The target is an HMA domain-containing protein from Burkholderiaceae.

Target sequence: MKKFCVLCSSLQTSVPDDLIDQLRTLPGVQLNRVVSGTVSVYFDGTEADLLTLLAETGWSAFHVRVSQSRTYRLL

Starting minibinder sequence: QRFVLELDDDILIFVEIIELVAESGNYRDYMLRVTIRSKDGKFPPVTYTMMMRVAKNASEEDILQVAILLVDVVVELLEEQQ

Predicted structure:
Amino acid sequence: MKKFCVLCSSLQTSVPDDLIDQLRTLPGVQLNRVVSGTVSVYFDGTEADLLTLLAETGWSAFHVRVSQSRTYRLL
Amino acid sequence: QRFVLELDDDILIFVEIIELVAESGNYRDYMLRVTIRSKDGKFPPVTYTMMMRVAKNASEEDILQVAILLVDVVVELLEEQQ
């Protein structure tokens, strides 16, 4: 499984519970964390696959971006 | 609290948790400052200020992992501006 960030700038302070619940129902998606208009999920697929799944939910009402999480070295 | 992350041996990301902005029954909201610098000077340093919500019972490690998620967002936004 790859780790992704799902983000929308118009949800700056919080993601509505309905949208979070909808993520839990998506096939192959595991919710990780919710932070300031961003949700981290595990998903076994591509960014495009995840965007396609999100388009079938209430997330389609927002300008949503998906990015795969990067690896950082803590100094 | 503050820490430094390195990406791809070229990019330094300075993360500062500045202050507690709000607290509710289950959450704390912190103000976070993220500064991104290129060691090679590919772009000028950029600073972002944002809110970070964490559970009240979050450990220091939990807080670090939440902050890293926000850093992912910032890095993606910066890359799209390039």
């Amino acid at each position: 499984m790859k780790k992704f960030c799902v983000l929308c700038s118009s949800l700056q302070t919080s993601v509505p519970d309905d949208l979070i619940d909808q993520l839990r129902t998506l096939p192959g998606v595991q919710l990780n964390r919710v932070v300031s208009g961003t949700v981290s999920v595990y998903f076994d697929g591509t960014e495009a696959d995840l965007l396609t799944l999100l388009a079938e939910t209430g997330w389609s009402a927002f300008h949503v971006r998906v990015s795969q999480s990067r690896t950082y070295r803590l100094l | 609290q503050r820490f430094v992350l390195e990406l791809d041996d070229d990019i330094l990301i300075f993360v500062e948790i500045i202050e507690l902005v709000a607290e509710s029954g289950n959450y704390r909201d912190y103000m976070l400052r993220v500064t991104i610098r290129s060691k090679d000077g590919k772009f000028p340093p950029v600073t972002y200020t944002m809110m970070m919500r964490v559970a009240k019972n979050a450990s220091e490690e939990d807080i670090l992992q939440v902050a890293i998620l926000l850093v992912d967002v910032v890095v993606e936004l910066l890359e799209e501006q390039q």

All structures and binding outcomes described here are computed predictions, with no experimental measurement behind them.

The first trial makes two edits in the binder's helix, I68K and L77E. Ile68 rests against the target's Tyr72, while Leu77 only grazes target Arg65. Predicted affinity following the pair turns out essentially unchanged, and the starting design remains the current lead. Glu77 forms a salt bridge with Arg65, but Lys68 hardly reaches Tyr72, and binder Asp72 and Glu80 lose their packing against Tyr72 and Arg65, respectively. The new charge pair may simply offset the looser fit.

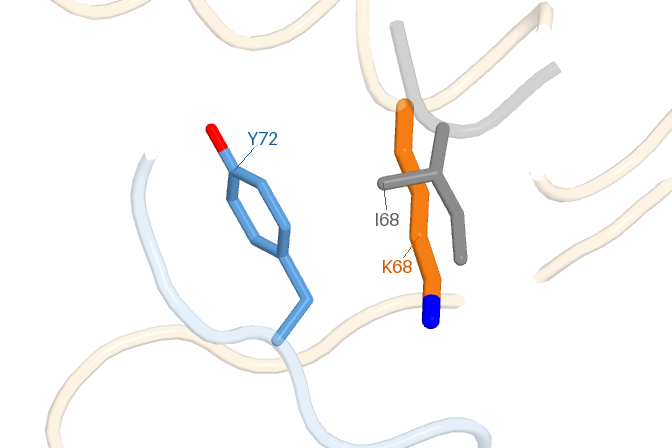
Binder edit I68K beside target Tyr72, with the old side chain in gray, the new one in orange and the target in blue. These views use one predicted model apiece and draw its polar contacts as dashes; the text goes by what most predictions agree on, which may be fewer bonds.

L70Y replaces a helix leucine that lies against the target's Val35. The variant's modelled binding parallels that of the current lead, and the edit is set aside. Tyr70 gives up Val35 for a glancing contact with target Ser36, which suggests that this position contributes little by itself.

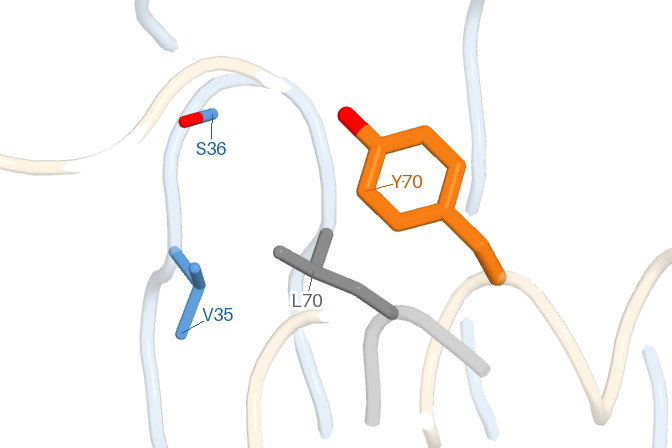
L70Y with target Val35 and Ser36.

The next trial combines L70I with E80W. Binder Leu70 touches target Val35, and Glu80 both packs and pairs its charge with target Arg65. Placed in the current lead, the edits leave predicted binding about where it was and are not kept. Ile70 still meets Val35, and Trp80 lies against Arg65. The salt bridge to that arginine passes to binder Glu76, which may make up for the missing acid.

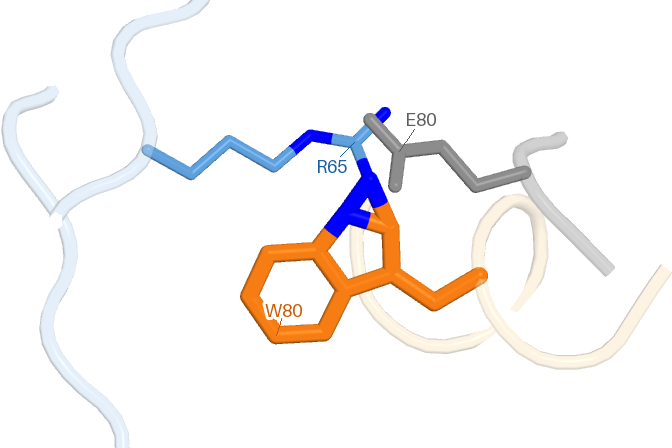
E80W with target Arg65.

E76Q alters a helix glutamate that contacts the target's Ser67 and forms a salt bridge with its Arg70. Computed affinity following this edit turns out far higher, and the variant becomes the current lead. Gln76 hydrogen-bonds to Ser67 and to the backbone of target Gln68, while Arg70 finds a new partner in binder Asp8. Binder Val75 also takes over from Ile68 against target Tyr72. An amide can donate hydrogen bonds where a carboxylate only accepts them, which probably suits this stretch of target backbone.

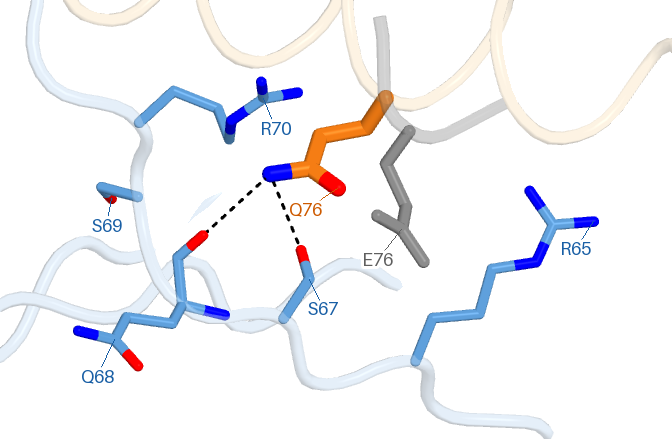
E76Q with target Arg65, Ser67, Gln68, Ser69 and Arg70.

L7H and D8R change the binder's first strand and the loop after it. Leu7 sits against target Arg70 and Tyr72, and Asp8 pairs with Arg70. The variant is predicted to underperform the current lead and is dropped. His7 keeps both contacts and adds a hydrogen bond to the backbone of target Thr71, but Arg8 finds no stable partner, and binder Gln76 loses its backbone bond. Replacing an acid with a base near Arg70 is a plausible cost, although the two edits cannot be separated.

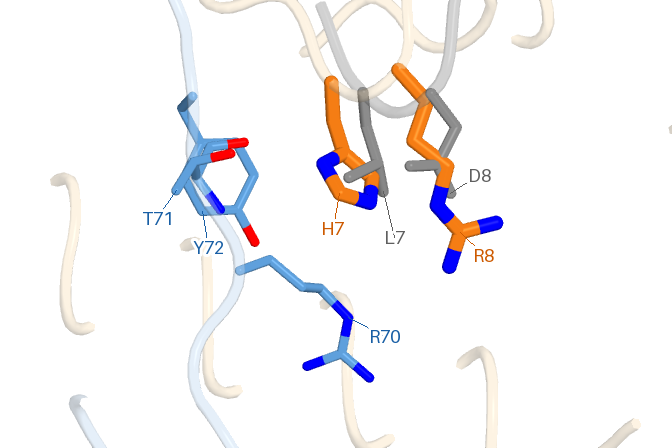
L7H and D8R with target Arg70, Thr71 and Tyr72.

L5F and L12M fall on the binder's first and second strands. Leu5 contacts the target's Tyr72 and Leu74, and Leu12 brushes its Leu75. Together the edits shift modelled binding unfavorably, so the current lead stands. Phe5 keeps the same neighbors and Met12 settles against Leu75, yet binder Glu6 no longer packs against target Arg73, and Gln76 loses its bond to target Gln68. The new side chains may nudge the binder out of its best alignment.

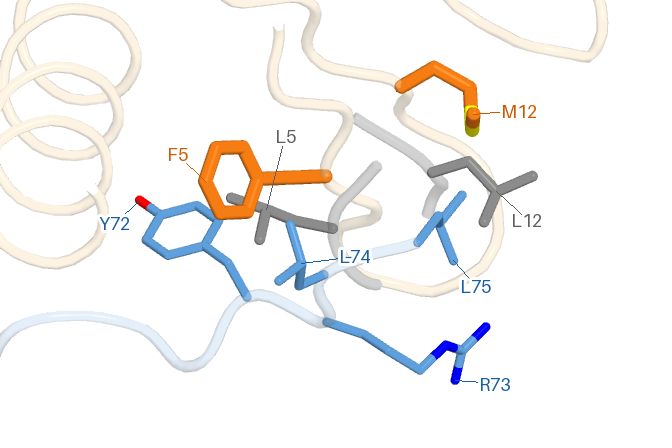
L5F and L12M with target Tyr72, Arg73, Leu74 and Leu75.

L7D and D8L swap the leucine lying on target Arg70 and Tyr72 with the aspartate bridging to Arg70. Predicted affinity after the swap turns out lower, and it is discarded. Asp7 takes on both the packing and the salt bridge, while Leu8 only skims target Thr71 and Arg73. Since the charge pair survives, the loss may come from putting a carboxylate where a nonpolar group covered the tyrosine.

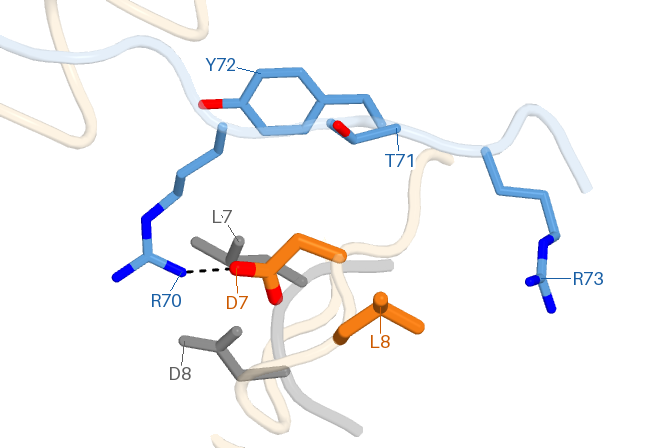
L7D and D8L with target Arg70, Thr71, Tyr72 and Arg73.

Another trial joins E6G to D62E. On the binder's first strand, Glu6 holds target Arg73 through a backbone hydrogen bond, packing and a salt bridge, and also touches target Leu75. In the helix, Asp62 pairs with target Arg33. The variant's computed binding outperforms the current lead, and both edits are carried forward. Gly6 retains only the backbone bond, Glu62 keeps the bridge, and binder Leu64 comes against target Leu74. The side chain at position 6 appears dispensable, but the contacts do not clearly explain the gain or assign it to either edit.

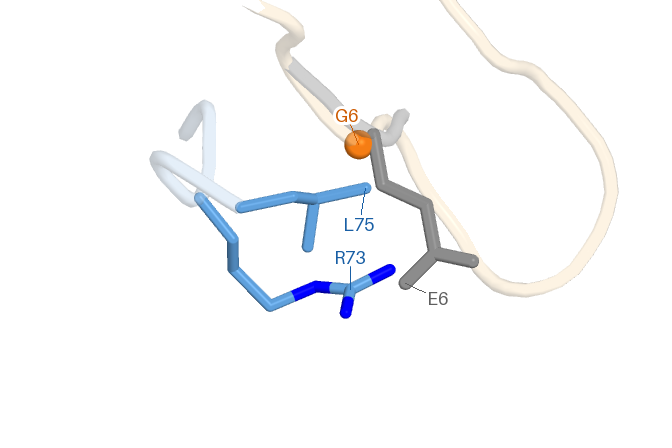
E6G with target Arg73 and Leu75.

L5V shortens the binder side chain that meets target Tyr72 and Leu74. In the current lead it leaves expected binding roughly as it was, and it is not adopted. Val5 reaches both residues and target Arg73 as well, so a smaller branched hydrocarbon seems sufficient.

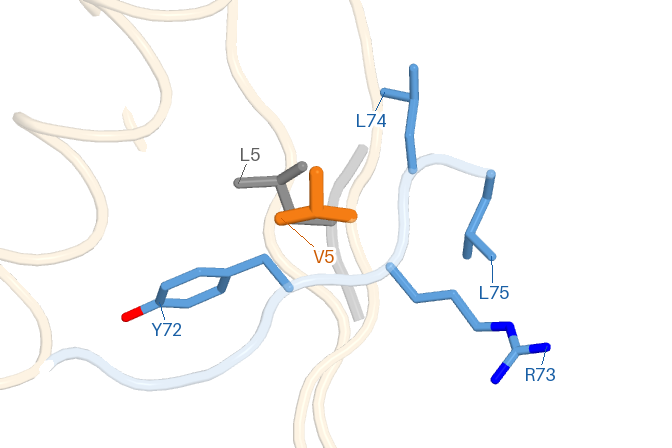
L5V with target Tyr72, Arg73, Leu74 and Leu75.

E79R reverses the charge of a helix residue that forms a salt bridge with target Arg70. Modelled affinity following the edit turns out lower, and Glu79 stays. Arg79 places its positive charge close to Arg70, so repulsion probably takes the place of attraction.

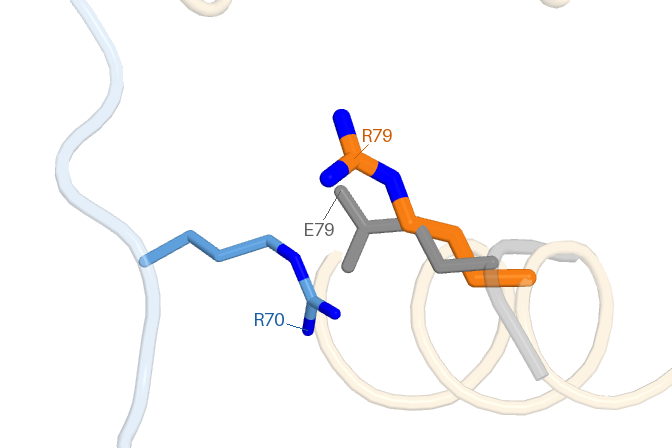
E79R with target Arg70.

D8S and Q76D are tried together. Binder Asp8 pairs with target Arg70 and has a backbone hydrogen bond with Arg73, while binder Gln76 touches target Ser67 and bonds to the Gln68 backbone. The variant's predicted binding falls far short of the current lead, and it is rejected. Ser8 barely reaches Arg73. Asp76 bonds to Ser67 and pairs with Arg70 but misses the Gln68 backbone, as glutamate did. Binder Asp72 also loses its bond to target Ser69, and Glu62 its bridge to target Arg33. The result fits the idea that an acid suits position 76 poorly, though removing Asp8 may share the blame.

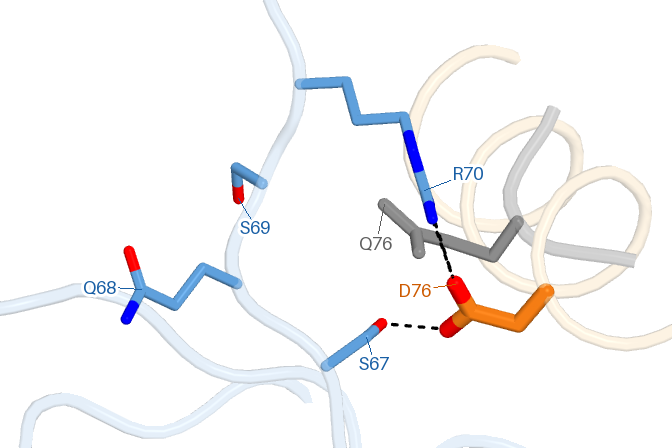
Q76D with target Ser67, Gln68, Ser69 and Arg70.

V66S puts a small polar residue in place of a helix valine that touches target Val35. The edit shifts computed binding favorably and becomes part of the current lead. Ser66 still contacts Val35, binder Met52 joins it there, and binder Leu69 reaches target Thr38. The smaller side chain may let its neighbors settle closer to the target's strands.

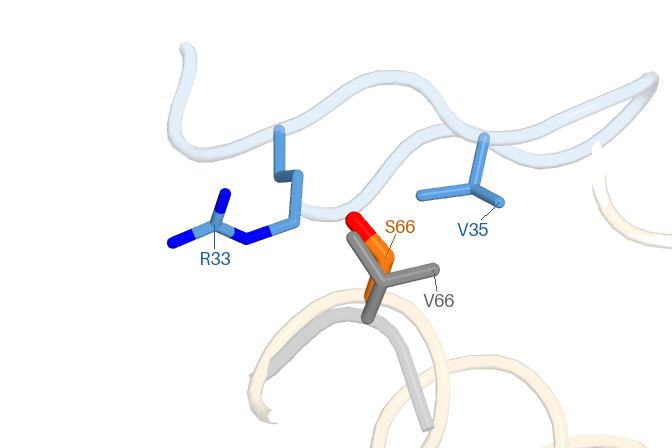
V66S with target Arg33 and Val35.

M52W enlarges the methionine on the binder's fourth strand that now lies against target Val35. Predicted affinity turns out about the same, and the current lead is retained. Trp52 keeps that contact, while binder Leu69 gains target Cys5 and binder Val71 gains target Tyr72. Neither the bulk nor the added contacts appear to bring a net benefit.

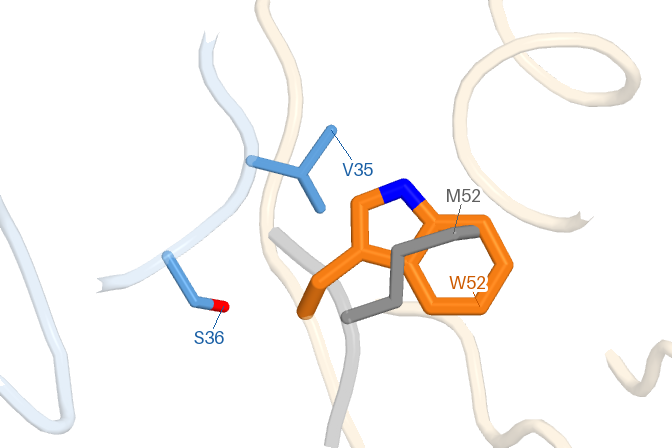
M52W with target Val35 and Ser36.

M52Y is then paired with Q76H. Met52 touches target Val35, and Gln76 engages target Ser67 and the Gln68 backbone. The variant is predicted to outperform the current lead and replaces it. Tyr52 stays on Val35, while His76 preserves both of the glutamine's contacts and adds packing against target Arg70. Binder Met50 and Val73 also reach target Leu11 and Cys5, respectively. A ring that can both donate a hydrogen bond and lie against arginine is an attractive explanation, but neither edit is tested alone.

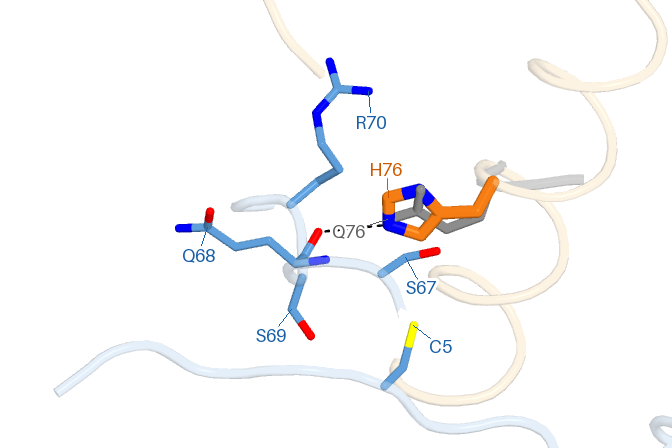
Q76H with target Cys5, Ser67, Gln68, Ser69 and Arg70.

D72S changes a helix aspartate that hydrogen-bonds to the target's Ser69, its Tyr72 and the backbone of its Arg70. Placed in the current lead, it shifts modelled binding sharply for the worse and is not kept. Ser72 makes none of those bonds and only grazes target Cys5 and Tyr72. Serine is probably too short, and its lone hydroxyl too limited, to replace a carboxylate that gathers several donors from one loop.

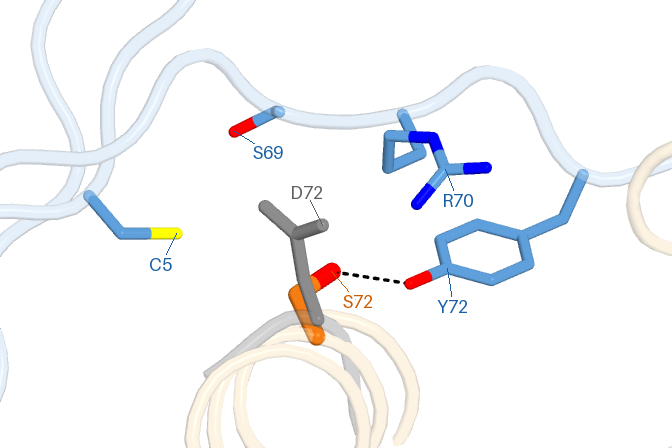
D72S with target Cys5, Ser69, Arg70 and Tyr72.

L5A and V75A trim two binder residues that meet target Tyr72, one from the strand and one from the helix. Leu5 also contacts target Leu74. Expected affinity following these edits turns out far lower, and both are dropped. The alanines make only faint contact, and binder Asp8 loses its hold on target Arg70 and Arg73. Methyl groups likely leave the tyrosine ring poorly enclosed, although each edit's share is unknown.

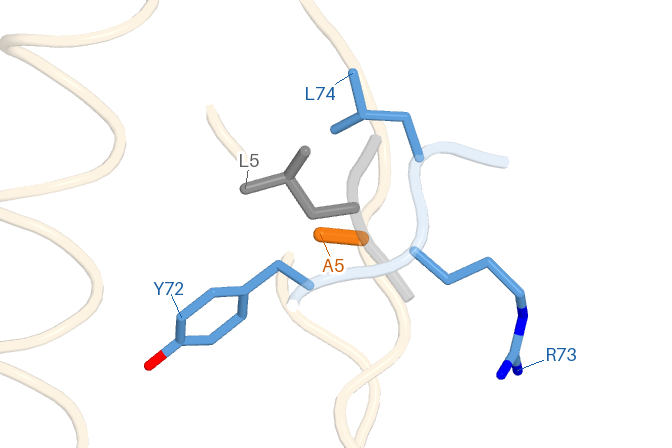
L5A with target Tyr72, Arg73 and Leu74.

F3L replaces a phenylalanine on the binder's first strand that rests on target Leu74. The variant's predicted binding parallels that of the current lead, which keeps Phe3. Leu3 makes the same contact, suggesting that a nonpolar surface serves here with or without a ring.

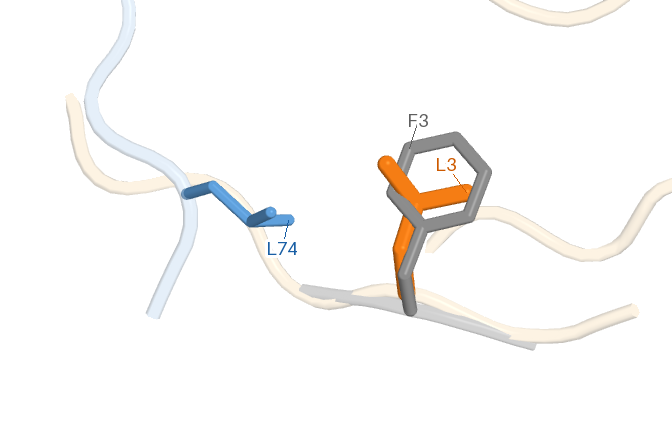
F3L with target Leu74.

The best design overall carries E6G, M52Y, D62E, V66S and E76H, the last by way of glutamine. It is predicted to bind far better than the starting design, and its interface is modelled with confidence.

Final sequence: QRFVLGLDDDILIFVEIIELVAESGNYRDYMLRVTIRSKDGKFPPVTYTMMYRVAKNASEEEILQSAILLVDVVVHLLEEQQ

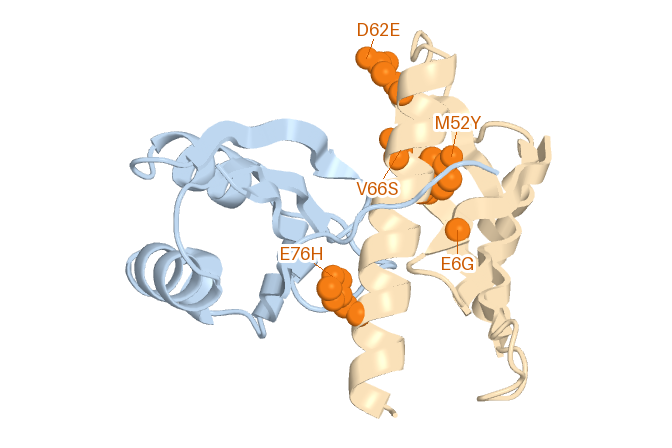
The final complex, with the target in pale blue, the binder in pale orange and the side chains that differ from the start as orange spheres.

The predictions favor a binder that holds the target's loop from Ser69 to Leu75 with both a strand and a helix. Binder positions 4 and 6 pair with the loop through backbone hydrogen bonds, and position 6 can do so without a side chain. Target Tyr72 is best surrounded by medium-sized aliphatic residues: leucine or valine at binder position 5, leucine at 7 and valine at 75. Phenylalanine or leucine at position 3 covers target Leu74.

Among the binder's polar positions, the predictions favor aspartate at 72 for its hydrogen-bond network, acids at 8 and 79 to pair with target Arg70, and a donor such as glutamine or histidine at 76 for the backbone of target Gln68. Around target Val35, serine is preferred to valine at binder position 66, while positions 52 and 70 accept several larger side chains.

The clearest things to avoid are serine at binder position 72, an acid at 76 and a positive charge facing target Arg70. Paired edits also argue against removing Asp8, putting polar residues at 7, enlarging position 5 alongside L12M, and cutting both 5 and 75 back to alanine.